# Substitutions in a minibinder against a Rotaria UBC core domain-containing protein

Target, a UBC core domain-containing protein from Rotaria (possibly one domain of it): MATSNRQVIRIQRDLTALEQNPLNFIQNLVLSVNEEGLQQITGVMLGPENSPYAGGYFRFVMTFPAAYPFKSPSFAFATAICHPNVHSGTGQTSDDILFTMWAPKITVSQVLESIHSLLSNPNYDTPIEAETMPDKSPEKAREWTLAFAQGP

Starting binder, 78 residues: VPPNFPKFSEKTLRRYEAIARQIIKFVIQDIPELEQEVKNSTDPEDIKEALEEIRAEEKQLKRLEKQLRRILAALAAQ

Predicted starting complex, target first:
């Protein structure tokens, strides 16, 4: 399954739209190709204000499957983060748009906005790692932000 | 695997309802634009891509409408 030229053009259009209407919580967006030959976007997400993540710098990777845009991209934090909907080991998220309600027209900007909103408003109905890491309290989240998400 | 909506809180169901309605609206508005692109384009590859996207969005619209009905039923049972 090879990445098509049309997929790359679509991703570049979404990135151009972000340059024209930047998200104030996103920095350092870079488009690249991973070891498996898939397109990926890396960047830094600033933690939402009025959350345990405030002031944190969270590196992320968004990976585009060969069937994108008919299949959603994946999103993973590369900076350690403690959150009810983020796997502490892999940084993978569970999110409404990415898993349940994906539609091809959804843009990269909309995905990033959704993840940022999830950091502010955890979904306690869809926890990840509940049996192996049950303490994902706001207090623990703050401790991890201070320990792992310091800026440059 | 379809979500077990009756298991979710009203807060989550309302969030899912709002997202589903927004995406449905987005898709309904997009399909006629793609159909116009097919009609007006002279590039065979652009036409092919637009037709594939229409097909995918029609399938997704059906799925989203079914999901929305299930969400609303779960809310009514609350």
């Amino acid at each position: 399954m090879a990445t098509s030229n049309r997929q790359v053009i679509r991703i570049q259009r979404d990135l151009t739209a972000l340059e024209q209407n930047p998200l104030n919580f996103i920095q350092n967006l870079v488009l690249s190709v991973n070891e498996e030959g898939l397109q990926q976007i890396t960047g830094v997400m600033l933690g939402p204000e009025n959350s345990p993540y405030a002031g944190g710098y969270f590196r992320f990777v968004m990976t585009f499957p060969a069937a994108y845009p008919f299949k959603s991209p994946s999103f993973a934090f590369a900076t350690a983060i403690c959150h009810p909907n983020v796997h502490s080991g892999t940084g993978q998220t569970s999110d409404d748009i990415l898993f349940t309600m994906w539609a091809p027209k959804i843009t990269v900007s909309q995905v990033l906005e959704s993840i940022h909103s999830l950091l502010s408003n955890p979904n306690y109905d869809t926890p990840i790692e509940a049996e192996t890491m049950p303490d994902k309290s706001p207090e623990k989240a703050r401790e991890w932000t201070l320990a792992f998400a310091q800026g440059p | 695997v379809p979500p077990n909506f009756p298991k979710f809180s009203e807060k989550t169901l309302r969030r899912y309802e709002a997202i589903a309605r927004q995406i449905i609206k987005f898709v309904i508005q997009d399909i006629p634009e793609l159909e116009q692109e097919v009609k007006n384009s002279t590039d065979p590859e652009d036409i092919k891509e637009a037709l594939e996207e229409i097909r995918a969005e029609e399938k997704q619209l059906k799925r989203l409408e079914k999901q929305l009905r299930r969400i609303l039923a779960a809310l009514a049972a609350q």

The target site comprised a stretch from D95 to I106, a loop bearing N123, D125 and T126, and a patch around R6 and F70. The binder met it with two helices and an N-terminal loop. All structures and effects on binding were computed, not measured. Each mutant was built on and compared with the reference, the best design up to that point.

## 1. R15→I + E49→D

R15→I + E49→D on the target: probable severe impairment. The mutant could not be placed reliably. In the reference, R15 on binder helix 1 grazed target D96 and N123, while E49 on helix 2 formed a salt bridge with target R6. Isoleucine lacks the charge, and the shorter aspartate may have fallen out of reach.

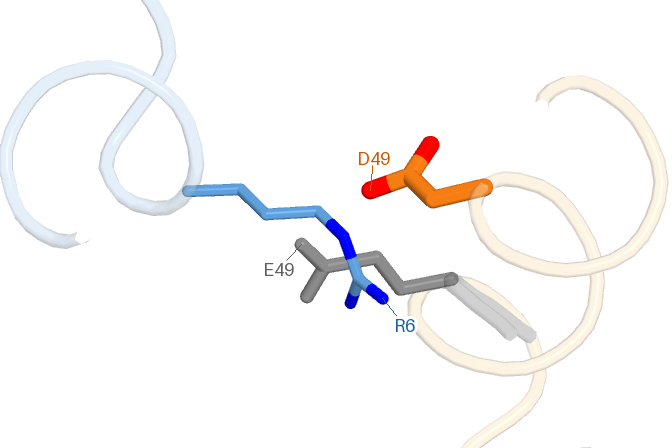
Binder E49→D near target R6, with the old side chain gray, the new one orange and target residues blue. In every panel, a dashed line is a polar contact in that particular model; the text counts only contacts that most of the models share.

## 2. T12→V + L64→Q

Computed for T12→V + L64→Q: much weaker binding, with no dependable placement. Binder T12, on helix 1, had hydrogen-bonded to target N123 and D125, which valine's side chain cannot do. Glutamine added polarity where binder L64, on helix 2, had rested against target M101. Either could have been responsible.

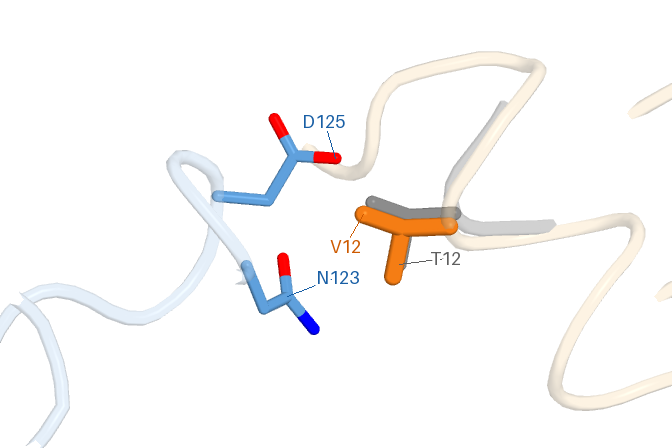
Binder T12→V, overlaid on the reference pose, near target N123 and D125.

## 3. F8→Y + Y16→F

Put simply, F8→Y + Y16→F was predicted to make the binder stick far less tightly, leaving its position uncertain. Binder F8, in the loop, had lain against target D125 and T126 and now gained a hydroxyl. Binder Y16, on helix 1, lost the hydroxyl suited to its hydrogen bonds with target D96 and N123.

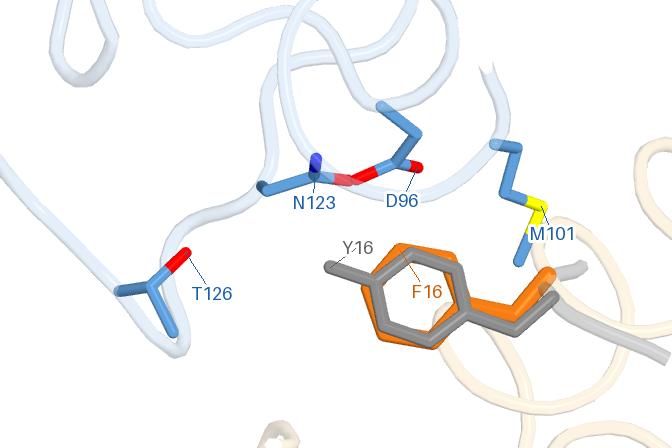
Binder Y16→F near target D96, M101, N123 and T126.

## 4. I19→S + V27→H

Scoring I19→S + V27→H suggested poorer binding. On binder helix 1, I19 had covered target D96 and M101, whereas serine only brushed M101. Binder H27 gained a hydrogen bond to the target W102 backbone, but Y16 lost its bond to target N123. The loss of nonpolar cover may have outweighed the gains.

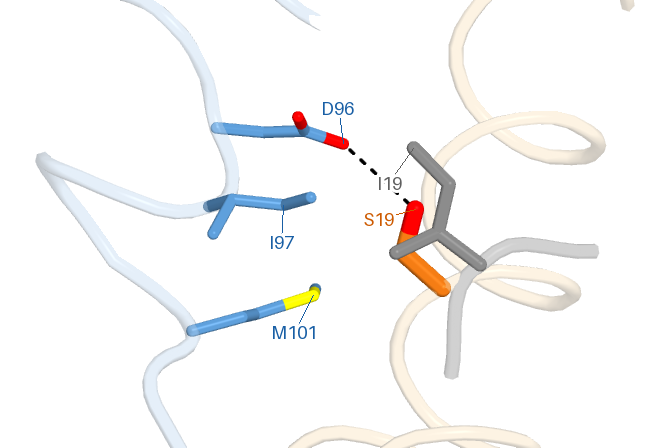
Binder I19→S near target D96, I97 and M101.

## 5. F8→K + E45→Q

F8→K + E45→Q on the target: probable major impairment. No trustworthy arrangement emerged. Binder E45, on helix 2, had made no lasting contact, so suspicion fell on removing the binder's F8 ring from target D125 and T126, even though lysine might have complemented the aspartate.

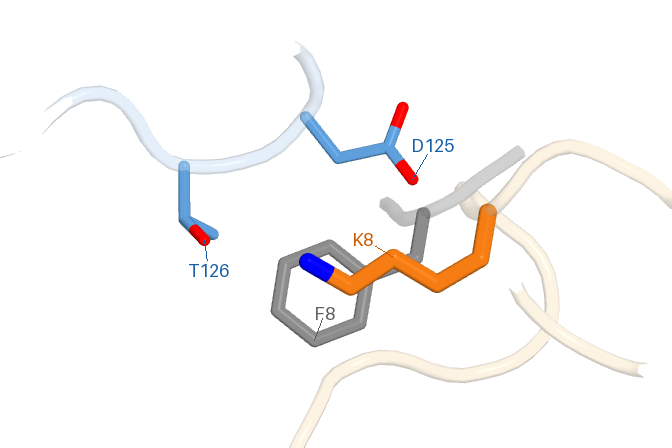
Binder F8→K near target D125 and T126.

## 6. T12→K + R15→T

Computed for T12→K + R15→T: far weaker binding, without a credible bound structure. A long lysine replaced the compact binder threonine that had bonded to target N123 and D125, and binder position 15 lost its reach toward target D96. Moving the positive charge one helical turn apparently did not compensate.

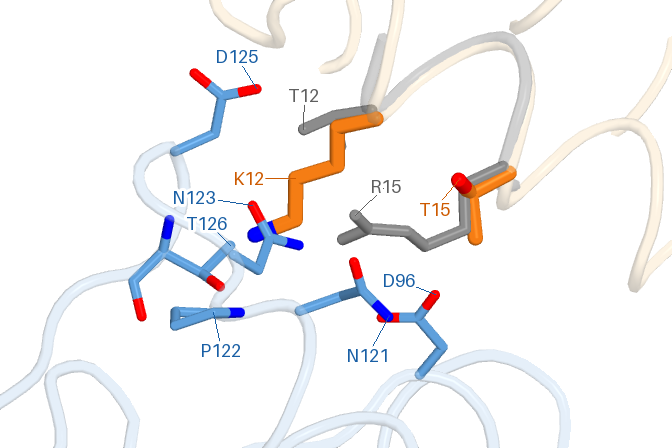
Binder T12→K + R15→T, overlaid on the reference pose, near target D96, N123 and D125.

## 7. I23→F + E49→L

Put simply, I23→F + E49→L was expected to loosen the binder's hold greatly, and its placement became unreliable. Binder I23, on helix 1, had nestled against target M101 and I106, where a ring may have been too bulky. Leucine at binder position 49 also ruled out the salt bridge with target R6.

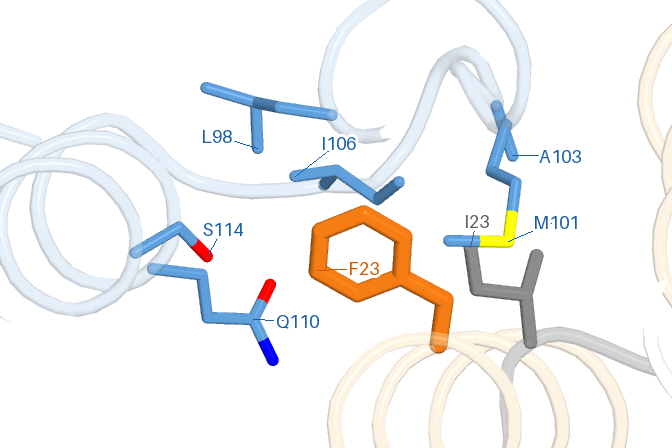
Binder I23→F near target M101, A103 and I106.

## 8. E52→L + Q60→H

Scoring E52→L + Q60→H suggested essentially unchanged binding. On binder helix 2, histidine preserved the hydrogen bond from position 60 to the target W102 backbone, and L52 gave up only a marginal contact with target F70. The binder's D30 salt bridge to target K105 and R63 bond to target T100 disappeared at no evident net cost.

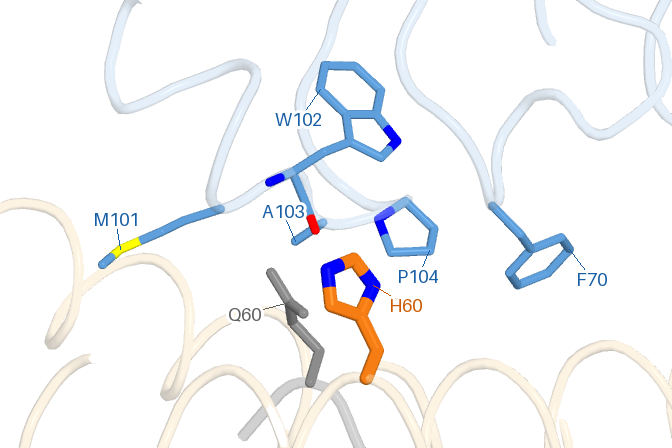
Binder Q60→H near target W102, A103 and P104.

## 9. R15→M + R63→E

R15→M + R63→E on the target: probable severe impairment, with the complex left unresolved. Binder R63, on helix 2, had hydrogen-bonded to the backbone of target T100 and W102; glutamate cannot donate to backbone carbonyls. Methionine at binder position 15 removed another positive charge, near target D96.

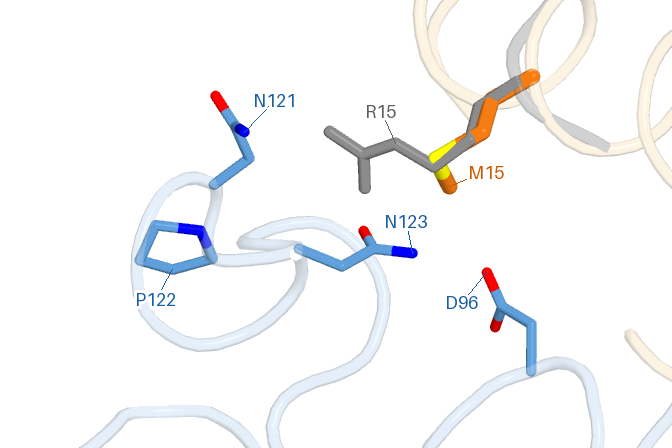
Binder R15→M near target D96, N121 and N123.

## 10. S9→T + F26→M

Computed for S9→T + F26→M: tighter binding. In the binder loop, T9 kept the serine's hydrogen bonds to target D125 and added close contact, plausibly through its methyl group. On helix 1, the flexible M26 touched target I106 as well as K105, the phenylalanine's partner. Their contributions were not separable, and the mutant became the reference.

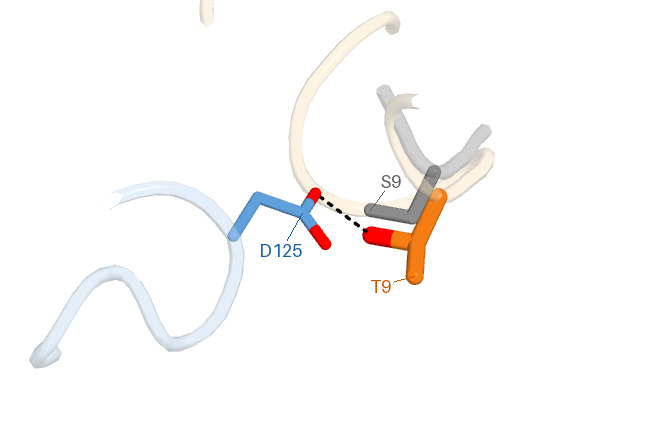
Binder S9→T near target D125.

## 11. R15→H + K48→A

Put simply, R15→H + K48→A was predicted to make the binder stick less tightly. In the new reference, binder R15 formed a salt bridge with target D95; the shorter, largely neutral histidine held no contact. Binder position 48, on helix 2, stayed clear of the target throughout, making the lost bridge the likelier cause.

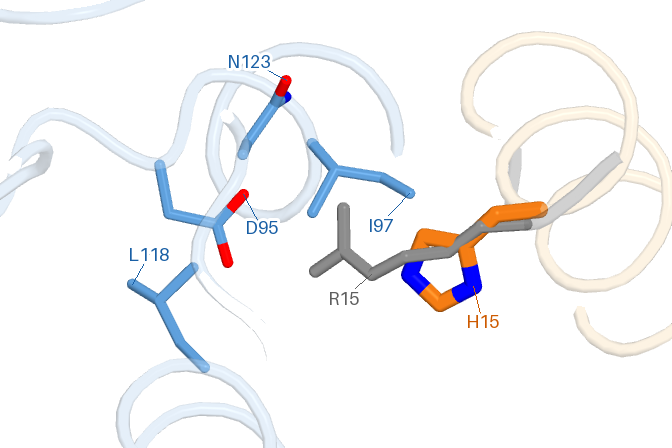
Binder R15→H near target D95, I97 and N123.

## 12. T12→L + E45→Q

Scoring T12→L + E45→Q suggested much poorer binding. Binder L12 leaned on target N123 but lost the threonine's hydrogen bonds to N123 and D125, and binder Y16 also let go of N123. Binder position 45 remained out of contact. As with valine and lysine, the result pointed to a need for a small hydroxyl-bearing residue at position 12.

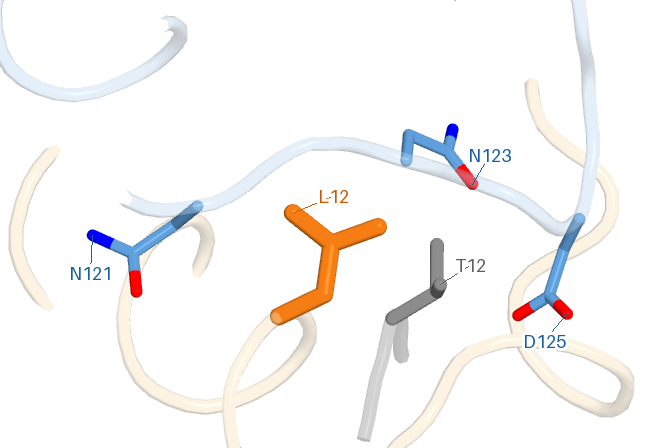
Binder T12→L near target N121, N123 and D125.

## 13. T9→D + E49→F

T9→D + E49→F on the target: probable impairment. Binder D9 kept its backbone hydrogen bond to target D125 but lost the side-chain bond and set like charges together. Binder F49 traded the salt bridge with target R6 for broader contact with R6, P69 and F70. Repulsion at position 9 may have masked any benefit from the ring.

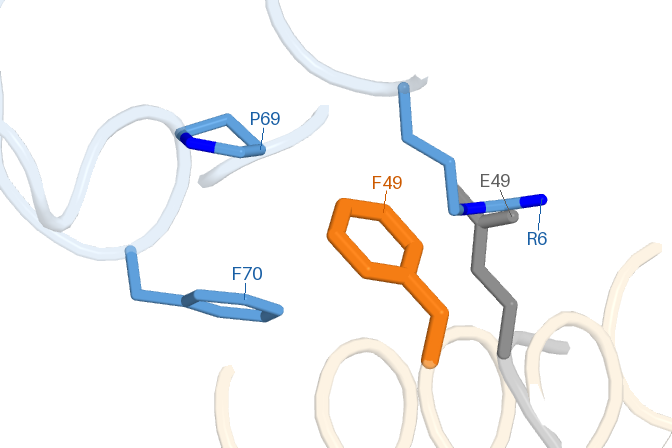
Binder E49→F near target R6, P69 and F70.

## 14. A20→G + E52→R

Computed for A20→G + E52→R: roughly unaltered binding. On binder helix 1, glycine lost most of the alanine's contact with target M101, while binder R52 settled against target F70. The binder gained an R15 salt bridge to target D96 and lost the E49 bridge to target R6, so the effects may have cancelled.

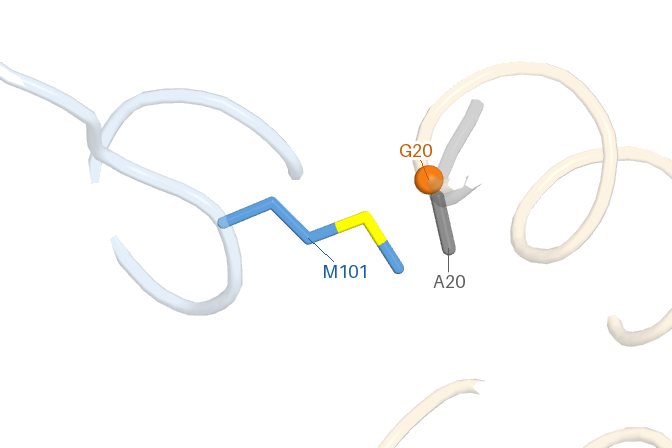
Binder A20→G near target M101.

## 15. Y16→K + E49→W

Put simply, Y16→K + E49→W was predicted to make the binder stick more tightly. Binder K16 exchanged the tyrosine's hydrogen bonds to target D95 and N123 for a salt bridge with D96, and binder R15 bonded to target N121 and N123. Binder W49 gave up its position's salt bridge but spread across target R6, P69 and F70, a surface plausibly suited to a broad ring. Both substitutions entered the reference.

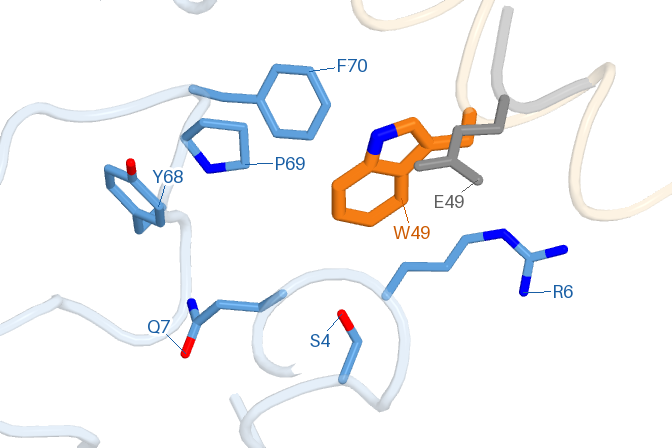
Binder E49→W near target R6, Q7, P69 and F70.

## 16. K16→Y + V27→T

Scoring K16→Y + V27→T suggested poorer binding. Binder Y16 replaced the salt bridge with hydrogen bonds to target D96 and N123 and contact with M101, while binder R15 lost its hold on target N121 and N123. Binder T27, like valine, only skimmed target A103. The contacts did not clearly explain the decline.

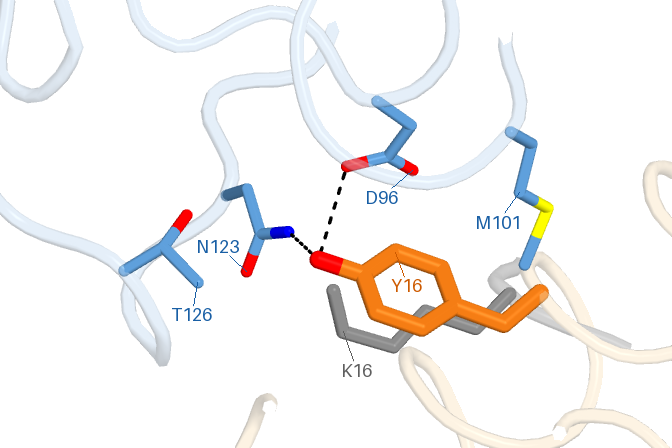
Binder K16→Y near target D96, M101 and N123.

## 17. D30→E + A56→E

D30→E + A56→E on the target: probable impairment. On binder helix 1, E30 retained the salt bridge with target K105. On helix 2, A56 had sat against target P104, whereas glutamate touched F70 instead. A larger, charged residue may have fitted this nonpolar patch poorly.

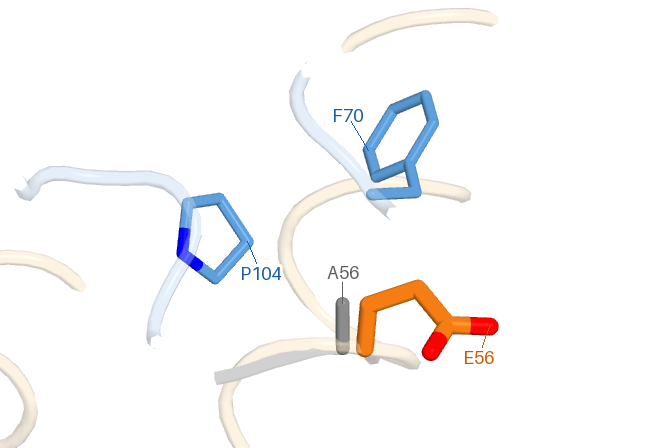
Binder A56→E near target F70 and P104.

## 18. K16→Y + Q60→A

Computed for K16→Y + Q60→A: tighter binding. Binder Y16 made the same contacts as in mutant 16. Binder A60 gave up the glutamine's hydrogen bonds to the target T100 and W102 backbone and rested on A103, while binder R63 gained a bond to W102 and M26 reached target Q110. The contrast with mutant 16 suggested that the partner substitution mattered, with alanine perhaps allowing a closer fit. This mutant became the reference.

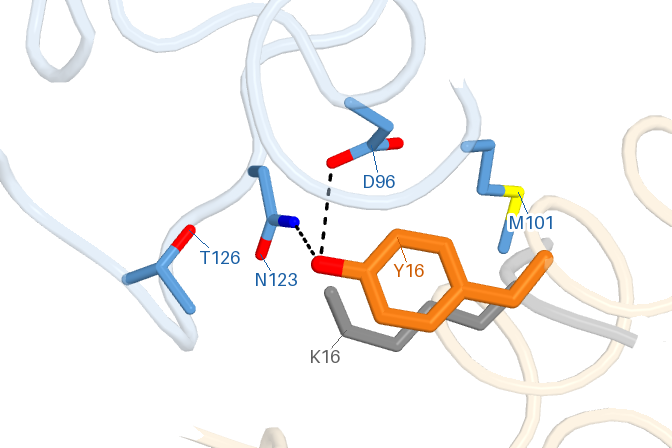
Binder K16→Y near target D96, M101, N123 and T126.

## 19. A20→L + I47→V

Put simply, A20→L + I47→V was expected to leave the binder sticking about as before. Binder L20 lay against target M101 as alanine had, and position 47, on helix 2, stayed off the interface. Together with the glycine mutant, this suggested tolerance of size at position 20. Neither substitution was kept.

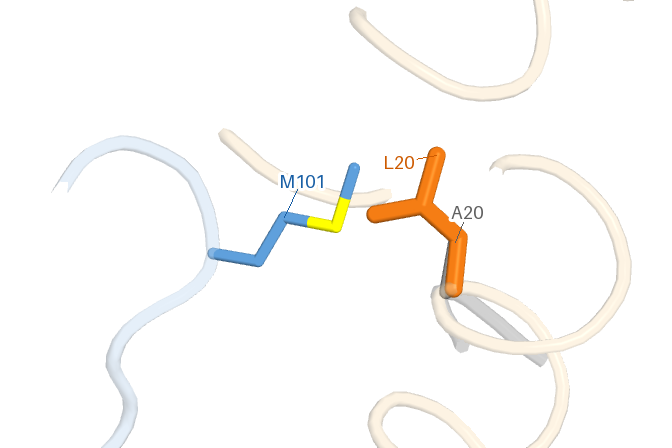
Binder A20→L near target M101.

## Final design and the target's preferences

The best design was mutant 18, which carried S9→T + F26→M + E49→W + Q60→A relative to the start. Its predicted binding was far better, and its interface was modelled with confidence.

Final binder: VPPNFPKFTEKTLRRYEAIARQIIKMVIQDIPELEQEVKNSTDPEDIKWALEEIRAEEKALKRLEKQLRRILAALAAQ

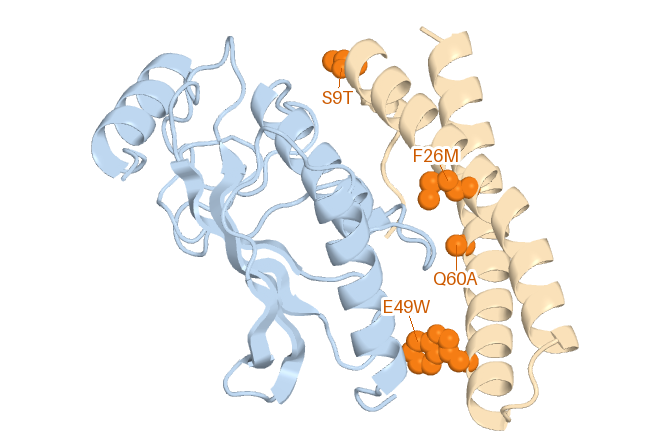
The final complex, with the target pale blue, the binder pale orange and side chains differing from the start as orange spheres.

Because substitutions came in pairs, preferences at single positions remained inferences. Around target N123 and D125, the predictions favored phenylalanine at binder position 8 and threonines at 9 and 12. Near target D95 and D96, they favored arginine at 15 and a hydrogen-bond donor, tyrosine or lysine, at 16.

Target M101 and I106 appeared to suit aliphatic cover from binder I19, I23 and L64, with a flexible methionine nearby at 26. Binder D30 paired with target K105, and binder R63 bonded to the target T100 and W102 backbone. The best design placed tryptophan at 49 across target R6, P69 and F70, where binder D43 and D46 supplied salt bridges to R6, and alanines at 56 and 60 against target P104 and A103.

The predictions argued against replacing binder F8, T12 or R15, placing an acid beside target D125, reversing the charge at binder position 63, introducing polar residues at 19 or 64, and adding bulk at 23 or 56.